An isoleucine that sits beside an aspartate on a helix is the landmark of this site on the target, a recombinase from Alphaproteobacteria. The binder is a nanobody, numbered sequentially along its chain rather than by an antibody scheme. All structures and binding effects here are computed, and none is measured.

Target sequence: MGQFSMTISAVAGSVLSDNQHGYEPERDYRYVEINRALRQAHPGIVARILDGVAERGGQAAQDPDTDLIRINDEFTASVVLARCFETQGGSLRWRIRLDTGLVPDITIAVRMDELNEVPRDYYLLPSIDMTMAKLRLAEQNGLSLDAYRFDTLDYFYALAGRARITEAA

Starting nanobody: QVQLVESGGGLVQAGGSLRLSCAASGITFSGYSLAWYRQDPGKQRALVARIISESLAFYDDSVKGRFTISRDNAKNTVHLQMNSLKPEDTAVYYCNAALRSTGREYWGQGTQVTVSS

Predicted complex (target, then binder):
């Protein structure tokens, strides 16, 4: 599975509208660096997610070398920020940049508001479902990224707390 | 060898319920992402539900609130509880196990679900 990006249009809802991809080694490296820079520009977002897991009794720690978050020693998540940009036609869009491979187990894509100041909503994207082949198949069968969209991360925090309880037993 | 065996399919009236089960041999589900797919004649398989951990699950919009995926790693099984069934739920349902580290997938043979009006 290579690196690629997905664009979400505000006008058409959260439907995959653009696949900018073919494997390009330089672009693959840039996505990791772009995502890291975006996280560093908004350090409160990851911190809030770590706190949210802890408030529900889960354990989450971010690896400073990879930025991956290990949850309950059970699975990994990566946080990516999808910033808003405006097309020449005036449409507002957001770009989700997915990193290489099947790492992490899920991506938490934080869709920023139109001013790129605070989160608007979230996508919980299982890496196993985010291959190009599966995304094309899902689109053909009517499944959209909206199936992975959440207004808040409260559902994720509750699940992370339950996962810790199951593991501890 | 790896084998996934589905059970629990059959004929049911609209509004009824079915519980699909899938048992594995040759692998241990604990490292796997588990899913149920459906296939309509002449179409490719479509994801119905996926479960990553015991409680982290995702559903196609058409089944949210009606279907529940669950897993039992100790018994090496995954289940799909299908409530409030509709005729459009009629399909062959397949169990899928995907190794989280590599994406290696295994499939069951499929079980027919038929919902009559």
């Amino acid at each position: 599975m290579g690196q690629f990006s997905m664009t979400i249009s505000a006008v058409a809802g959260s439907v995959l509208s653009d696949n900018q991809h073919g494997y390009e080694p330089e672009r693959d490296y840039r996505y990791v660096e772009i995502n890291r820079a975006l996280r560093q520009a908004h350090p409160g977002i990851v911190a809030r997610i770590l706190d949210g897991v802890a408030e529900r009794g889960g354990q989450a720690a971010q690896d400073p070398d990879t930025d991956l978050i290990r949850i309950n020693d059970e699975f990994t998540a990566s946080v990516v920020l999808a910033r808003c940009f405006e097309t020449q036609g005036g449409s507002l869009r957001w770009r989700i940049r997915l990193d290489t491979g099947l790492v992490p187990d899920i991506t938490i894509a934080v869709r920023m508001d139109e001013l790129n100041e605070v989160p608007r909503d979230y996508y919980l994207l299982p890496s196993i479902d985010m291959t190009m082949a599966k995304l094309r198949l899902a689109e053909q069968n009517g499944l959209s990224l909206d199936a992975y969209r959440f207004d808040t991360l409260d559902y994720f925090y509750a699940l992370a707390g339950r996962a810790r309880i199951t593991e501890a037993a | 060898q790896v084998q996934l065996v589905e059970s629990g399919g059959g004929l049911v009236q609209a509004g009824g319920s079915l519980r699909l089960s899938c048992a594995a041999s040759g692998i241990t589900f604990s490292g796997y992402s588990l899913a149920w797919y459906r296939q309509d004649p002449g179409k490719q398989r479509a994801l119905v539900a996926r479960i990553i951990s015991e409680s982290l699950a995702f559903y196609d919009d058409s089944v949210k609130g009606r279907f529940t995926i669950s897993r039992d790693n100790a018994k090496n099984t995954v289940h799909l509880q299908m409530n409030s069934l509709k005729p459009e739920d009629t399909a062959v349902y397949y169990c899928n196990a995907a190794l989280r580290s590599t994406g290696r997938e295994y499939w069951g043979q499929g079980t027919q679900v038929t919902v009559s009006s």

That isoleucine is the target's I128, and the starting nanobody meets it with R50 of CDR2 and A98 of CDR3. Each step makes substitutions in the template, meaning the best design so far.

Step 1 is mutant R50Q with L56F; predicted binding is greatly diminished. In the template's CDR2, R50 lies against target I128 and forms a salt bridge with target D129, while L56 rests on target F75 and I106. The variant cannot be placed reliably on the target. Loss of the salt bridge is a plausible cause, but this step cannot separate the two substitutions.

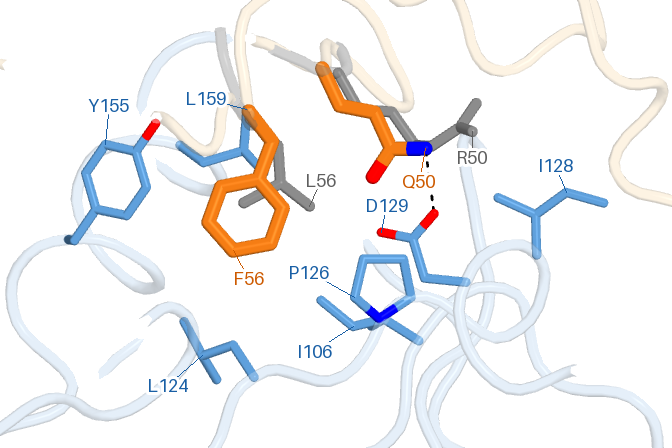
L56F and R50Q, with old side chains in gray, new ones in orange, and target residues including I106, I128 and D129 in blue. Only one of the repeated predictions is pictured each time, with dashes for its possible hydrogen bonds; the text follows the consensus of the predictions, so the two can differ.

In step 2, the E54S and L99I variant is predicted to bind less avidly than the template. In CDR2, serine loses the hydrogen bond that E54 makes to target T166 and only grazes target E74 and A163. CDR3 position 99 skims target I128 with either side chain. Binder R100 gains contact with target V103 but gives up its hydrogen bond to the target's E74 backbone, so lost polar contacts may explain the decline.

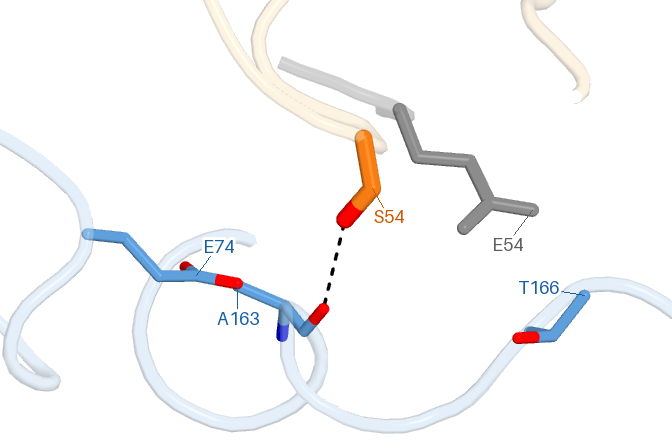
E54S with target E74, A163 and T166.

Taken together in step 3, L56F and S101D appear to favor predicted binding strongly. Binder F56 keeps the leucine's contacts with target F75 and I106 and extends to target F156 and L159, suggesting that the ring fills this hydrophobic pocket better. In CDR3, where S101 only brushes target L102, D101 forms a salt bridge with target R70 and hydrogen bonds with target T76 and the V103 backbone, despite the like charge of target D105 nearby. Either substitution could account for the gain, and both enter the template.

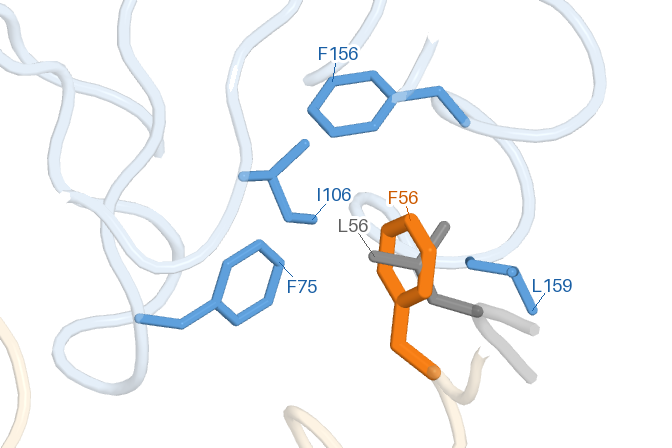
L56F with target F75, I106, F156 and L159.

If we introduce S33T and F58W in step 4, what we see is much looser modelled binding. In the template, S33 of CDR1 hardly reaches target D105, whereas F58 of CDR2 nestles among target I106, L124, L125, P126 and Y148. No dependable binding geometry emerges for the variant. Tryptophan may be too bulky for that space, although the threonine could also contribute.

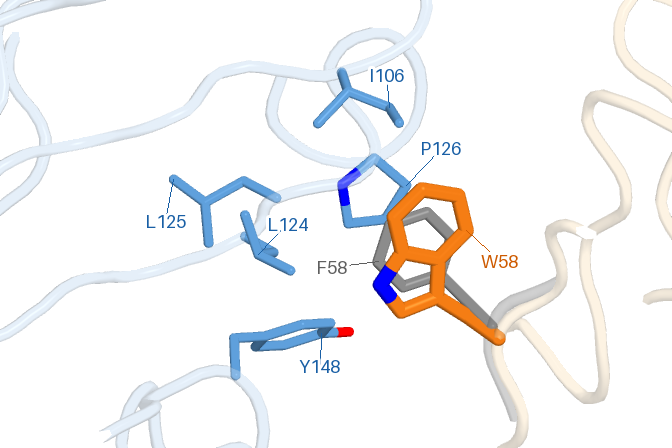
F58W laid onto the earlier design's pose, with target I106, L124, P126 and Y148.

In step 5, the predicted affinity conferred by R100K and E105D trails that of the template. In CDR3, lysine keeps the arginine's salt bridge to target D105 but not its hydrogen bond to the target's E74 backbone. At the binder's own position 105, the shorter aspartate loses both the salt bridge to target K134 and the contact with target I128. Binder D101 also lets go of target R70 and T76. Both charges are conserved, so reach and shape seem to matter here.

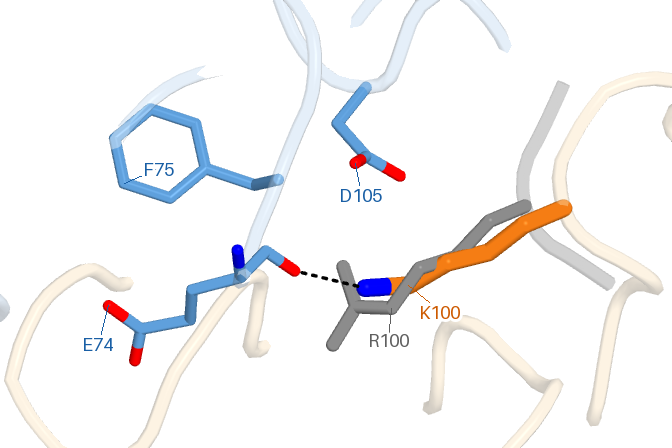
R100K with target E74, F75 and D105.

Should E54K and S55G be adopted in step 6, the target is expected to be held far more tightly. Binder E54 sits at the fringe of target E74, acid facing acid, whereas K54 forms a salt bridge with it and lies along target F75. Position 55 makes only glancing contact before and after, though glycine may let CDR2 turn more easily. The nanobody shifts, bringing its S33 onto target I128 and its framework Q44 and A46 onto target N141, while its Y37 and L47 leave target D129. The charge reversal is an appealing explanation, but it is not tested alone. Both substitutions join the template.

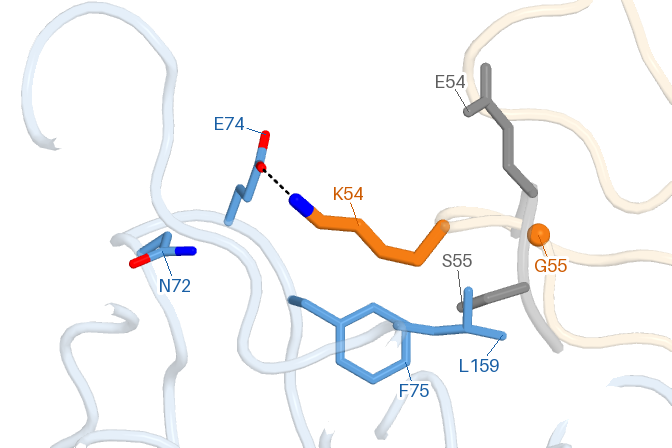
E54K and S55G, the old binder laid onto the new pose, with target N72, E74, F75 and L159.

Step 7 is mutant R50N with F58I; computed binding is sharply diminished. The template's R50 pairs with target D129, and its F58 lies against target L124, P126, Y148 and F150. The variant has no trustworthy placement. Asparagine lacks the arginine's charge and length, and isoleucine lacks the broad aromatic face, so either could remove an anchor.

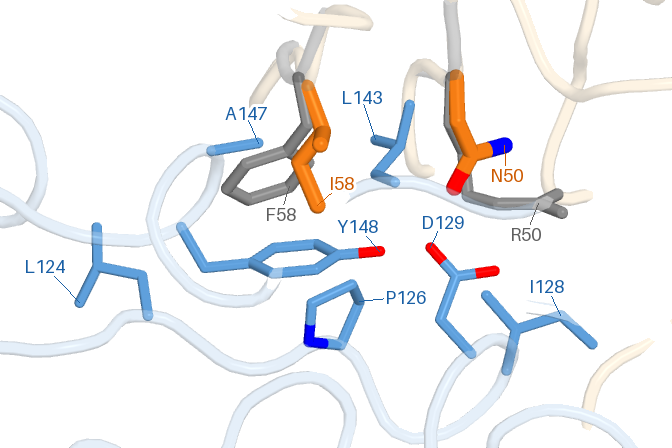
F58I and R50N laid onto the earlier design's pose, with target L124, P126, I128, D129 and Y148.

In step 8, the S53F and R100N variant is expected to bind far less avidly than the template. In CDR2, F53 settles onto target F75, D105 and I106, where serine makes little contact. Binder N100 touches target S127 and I128 but lacks the arginine's salt bridge to target D105 and hydrogen bond to the target's V103 backbone. The framework also moves off target N141. The added hydrophobic contact apparently does not repay these losses.

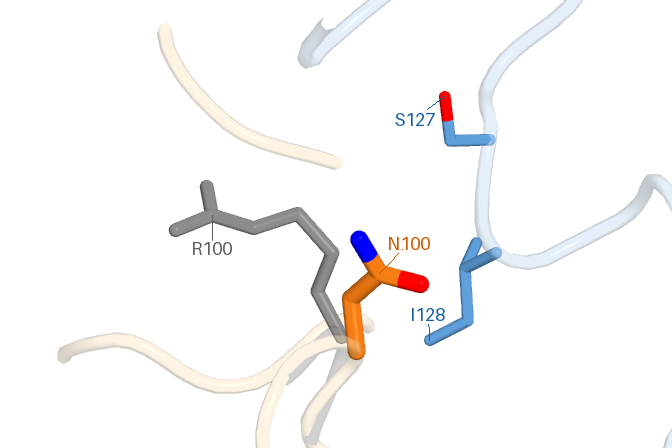
R100N, the old binder laid onto the new pose, with target S127 and I128.

Taken as a pair in step 9, A57P and R100I appear to disfavor predicted binding heavily. In CDR2, P57 retains the alanine's backbone hydrogen bond to target Y155 and adds contact with target L159. Binder I100 rests on target V103, S127 and I128 but cannot pair with target D105. As the nanobody repositions, its K54 switches salt bridges from target E74 to target D105. Losing the arginine may be the larger cost, though the proline cannot be cleared.

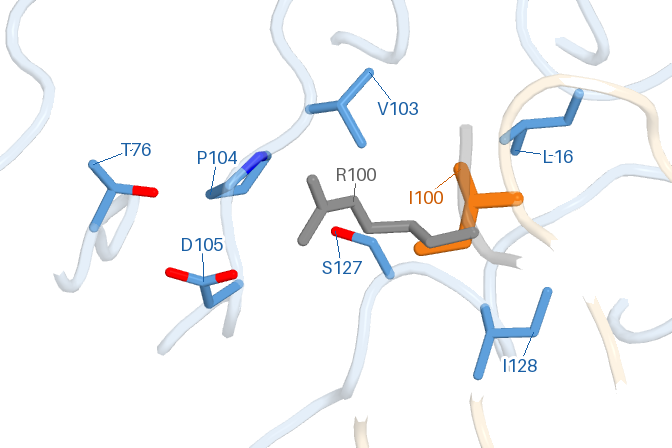
R100I with target V103, P104, D105, S127 and I128.

If we introduce I52L and S53D in step 10, we see looser predicted binding. CDR2 position 52 contacts target I106 and P126 with either side chain. Binder D53 leaves the serine's place near target F75 and D105 to form a salt bridge with target R164 and a backbone hydrogen bond with target I165. Meanwhile, binder K54 turns from target E74 toward R162, and the framework's hydrogen bonds to target N141 disappear. The new contacts may draw the loop out of a better arrangement.

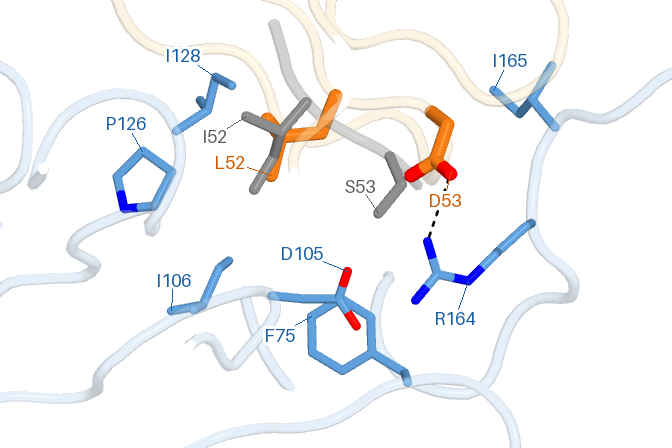
I52L and S53D with target I106, P126, R164 and I165.

In step 11, the modelled affinity conferred by F56I and R100L falls far short of the template's. Binder I56 still meets target Y155, F156 and L159 but loses the ring's contacts with target F75, I106, L124 and A160. Binder L100 lies on target V103, S127 and I128 without the arginine's salt bridge or hydrogen bond. An underfilled pocket and the missing charge are both plausible causes.

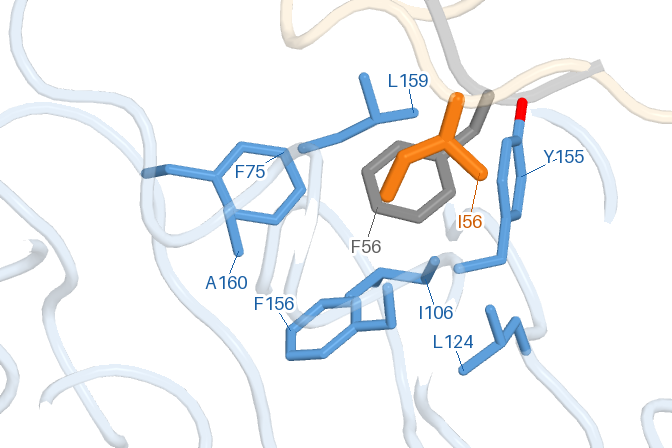
F56I with target F75, I106, L124, Y155, F156 and L159.

Should I52F and F58Y be adopted in step 12, the target is predicted to be held much more weakly. The template's I52 and F58 both press on target P126, with I52 also on target I106 and F58 reaching target Y148. The variant finds no convincing position on the target. Enlarging two neighbors may crowd this patch, and the tyrosine hydroxyl may suit its largely nonpolar surroundings poorly.

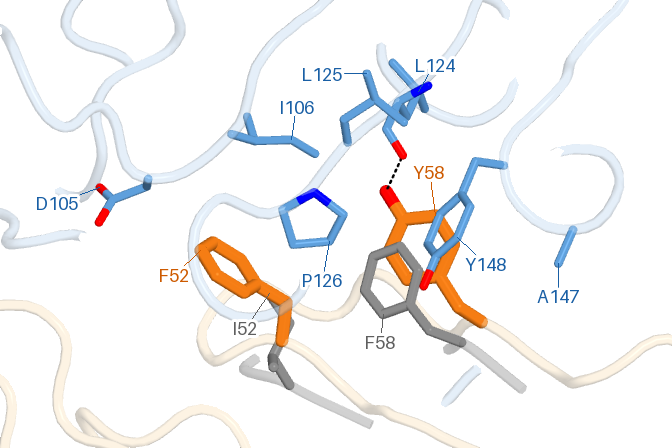
F58Y and I52F with target I106, L124, P126 and Y148.

Step 13 is mutant F56P with A98V; expected binding is severely diminished. In the template, F56 fills the pocket between target F75 and L159, and A98 sits against target I128. The variant's structure is too uncertain to yield contacts. Proline removes the aromatic ring and constrains the CDR2 backbone, while valine may be too large beside target I128.

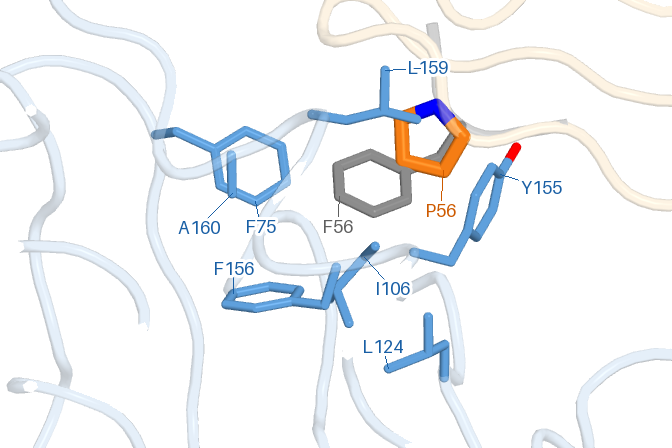
F56P laid onto the earlier design's pose, with target F75, I106, F156 and L159.

In step 14, the S53G and Y59P variant is predicted to bind much less avidly than the template. Binder position 53 stays marginal to target F75, and P59 loses only the tyrosine's faint contacts with target L143 and A147, so direct contacts explain little. Proline and glycine may unsettle the CDR2 backbone, which would fit the shift that takes binder S33 off target I128 and binder Q44 and A46 off target N141.

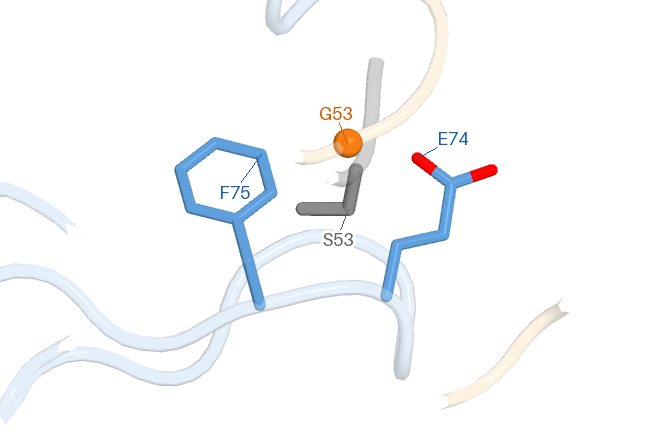
S53G, the old binder laid onto the new pose, with target E74 and F75.

Taken jointly in step 15, L99F and D101S appear to disfavor computed binding strongly. Binder position 99 only skims target I128 either way. In this template, D101 merely brushes target V103, and serine makes no lasting contact. The nanobody moves and its framework loses hold of target N141, but the local contacts do not explain why.

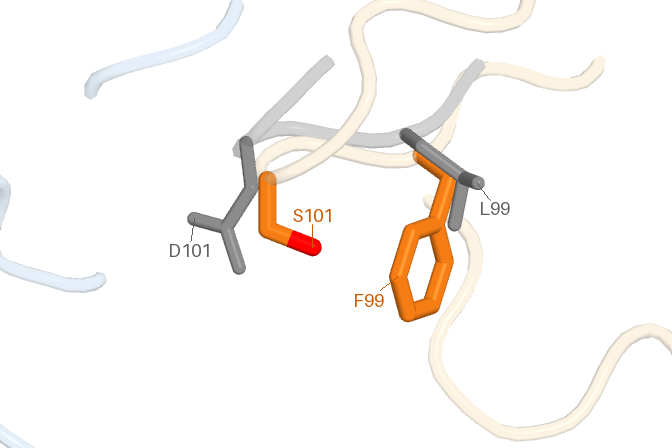
L99F and D101S, the old binder laid onto the new pose, with no target residue close enough to draw.

In step 16, the predicted affinity conferred by F56L and A57T lags far behind the template's. Binder L56 keeps only target Y155 and L159 from the pocket that phenylalanine fills. Binder T57 preserves the backbone hydrogen bond to target Y155 and adds one from its side chain, while the framework's hydrogen bonds to target N141 are lost. The result again fits a preference for the ring at binder position 56, without isolating it.

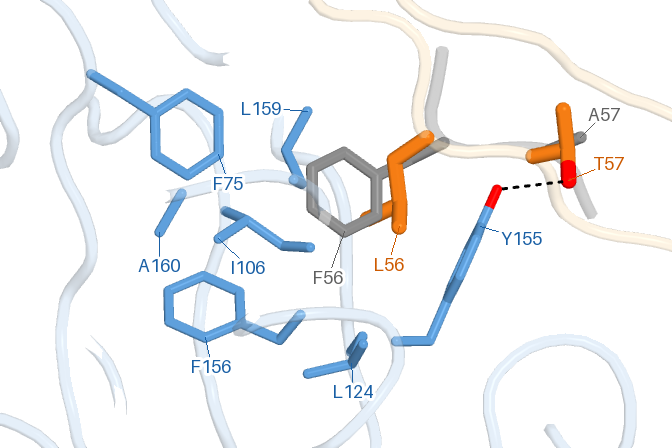
F56L and A57T with target F75, I106, Y155, F156 and L159.

The best design is the template from step 6, which carries E54K, S55G, L56F and S101D. It is predicted to bind far better than the start, and its interface is modelled with confidence.

Final nanobody: QVQLVESGGGLVQAGGSLRLSCAASGITFSGYSLAWYRQDPGKQRALVARIISKGFAFYDDSVKGRFTISRDNAKNTVHLQMNSLKPEDTAVYYCNAALRDTGREYWGQGTQVTVSS

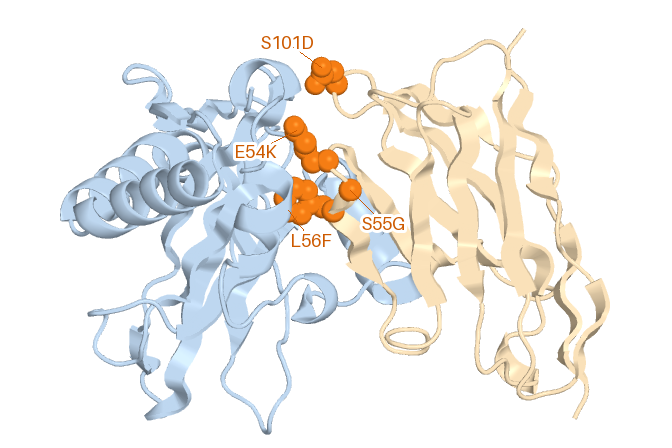
The whole final complex, with the target in pale blue, the binder in pale orange and side chains that differ from the start as orange spheres.

Because substitutions come in pairs, preferences at single positions remain inferences. The predictions favor a hydrophobic center on CDR2: phenylalanine at 56 for the pocket lined by target F75, I106, F156 and L159, phenylalanine at 58 for target L124, P126 and Y148, and an aliphatic side chain at 52. Around it they favor long, complementary charges, with binder R50 facing target D129, binder K54 facing target E74, binder R100 facing target D105, and binder E105 facing target K134. Small binder residues at 33 and 98 sit against target I128, and the framework at 44, 46 and 47 holds target N141. Binder G55 and D101 are worth keeping, although their final contacts are slight. On the binder, the predictions argue against shrinking 56, enlarging 52, replacing F58, R50 or R100, putting proline into CDR2, or gaining peripheral contacts at the expense of the framework's grip on target N141.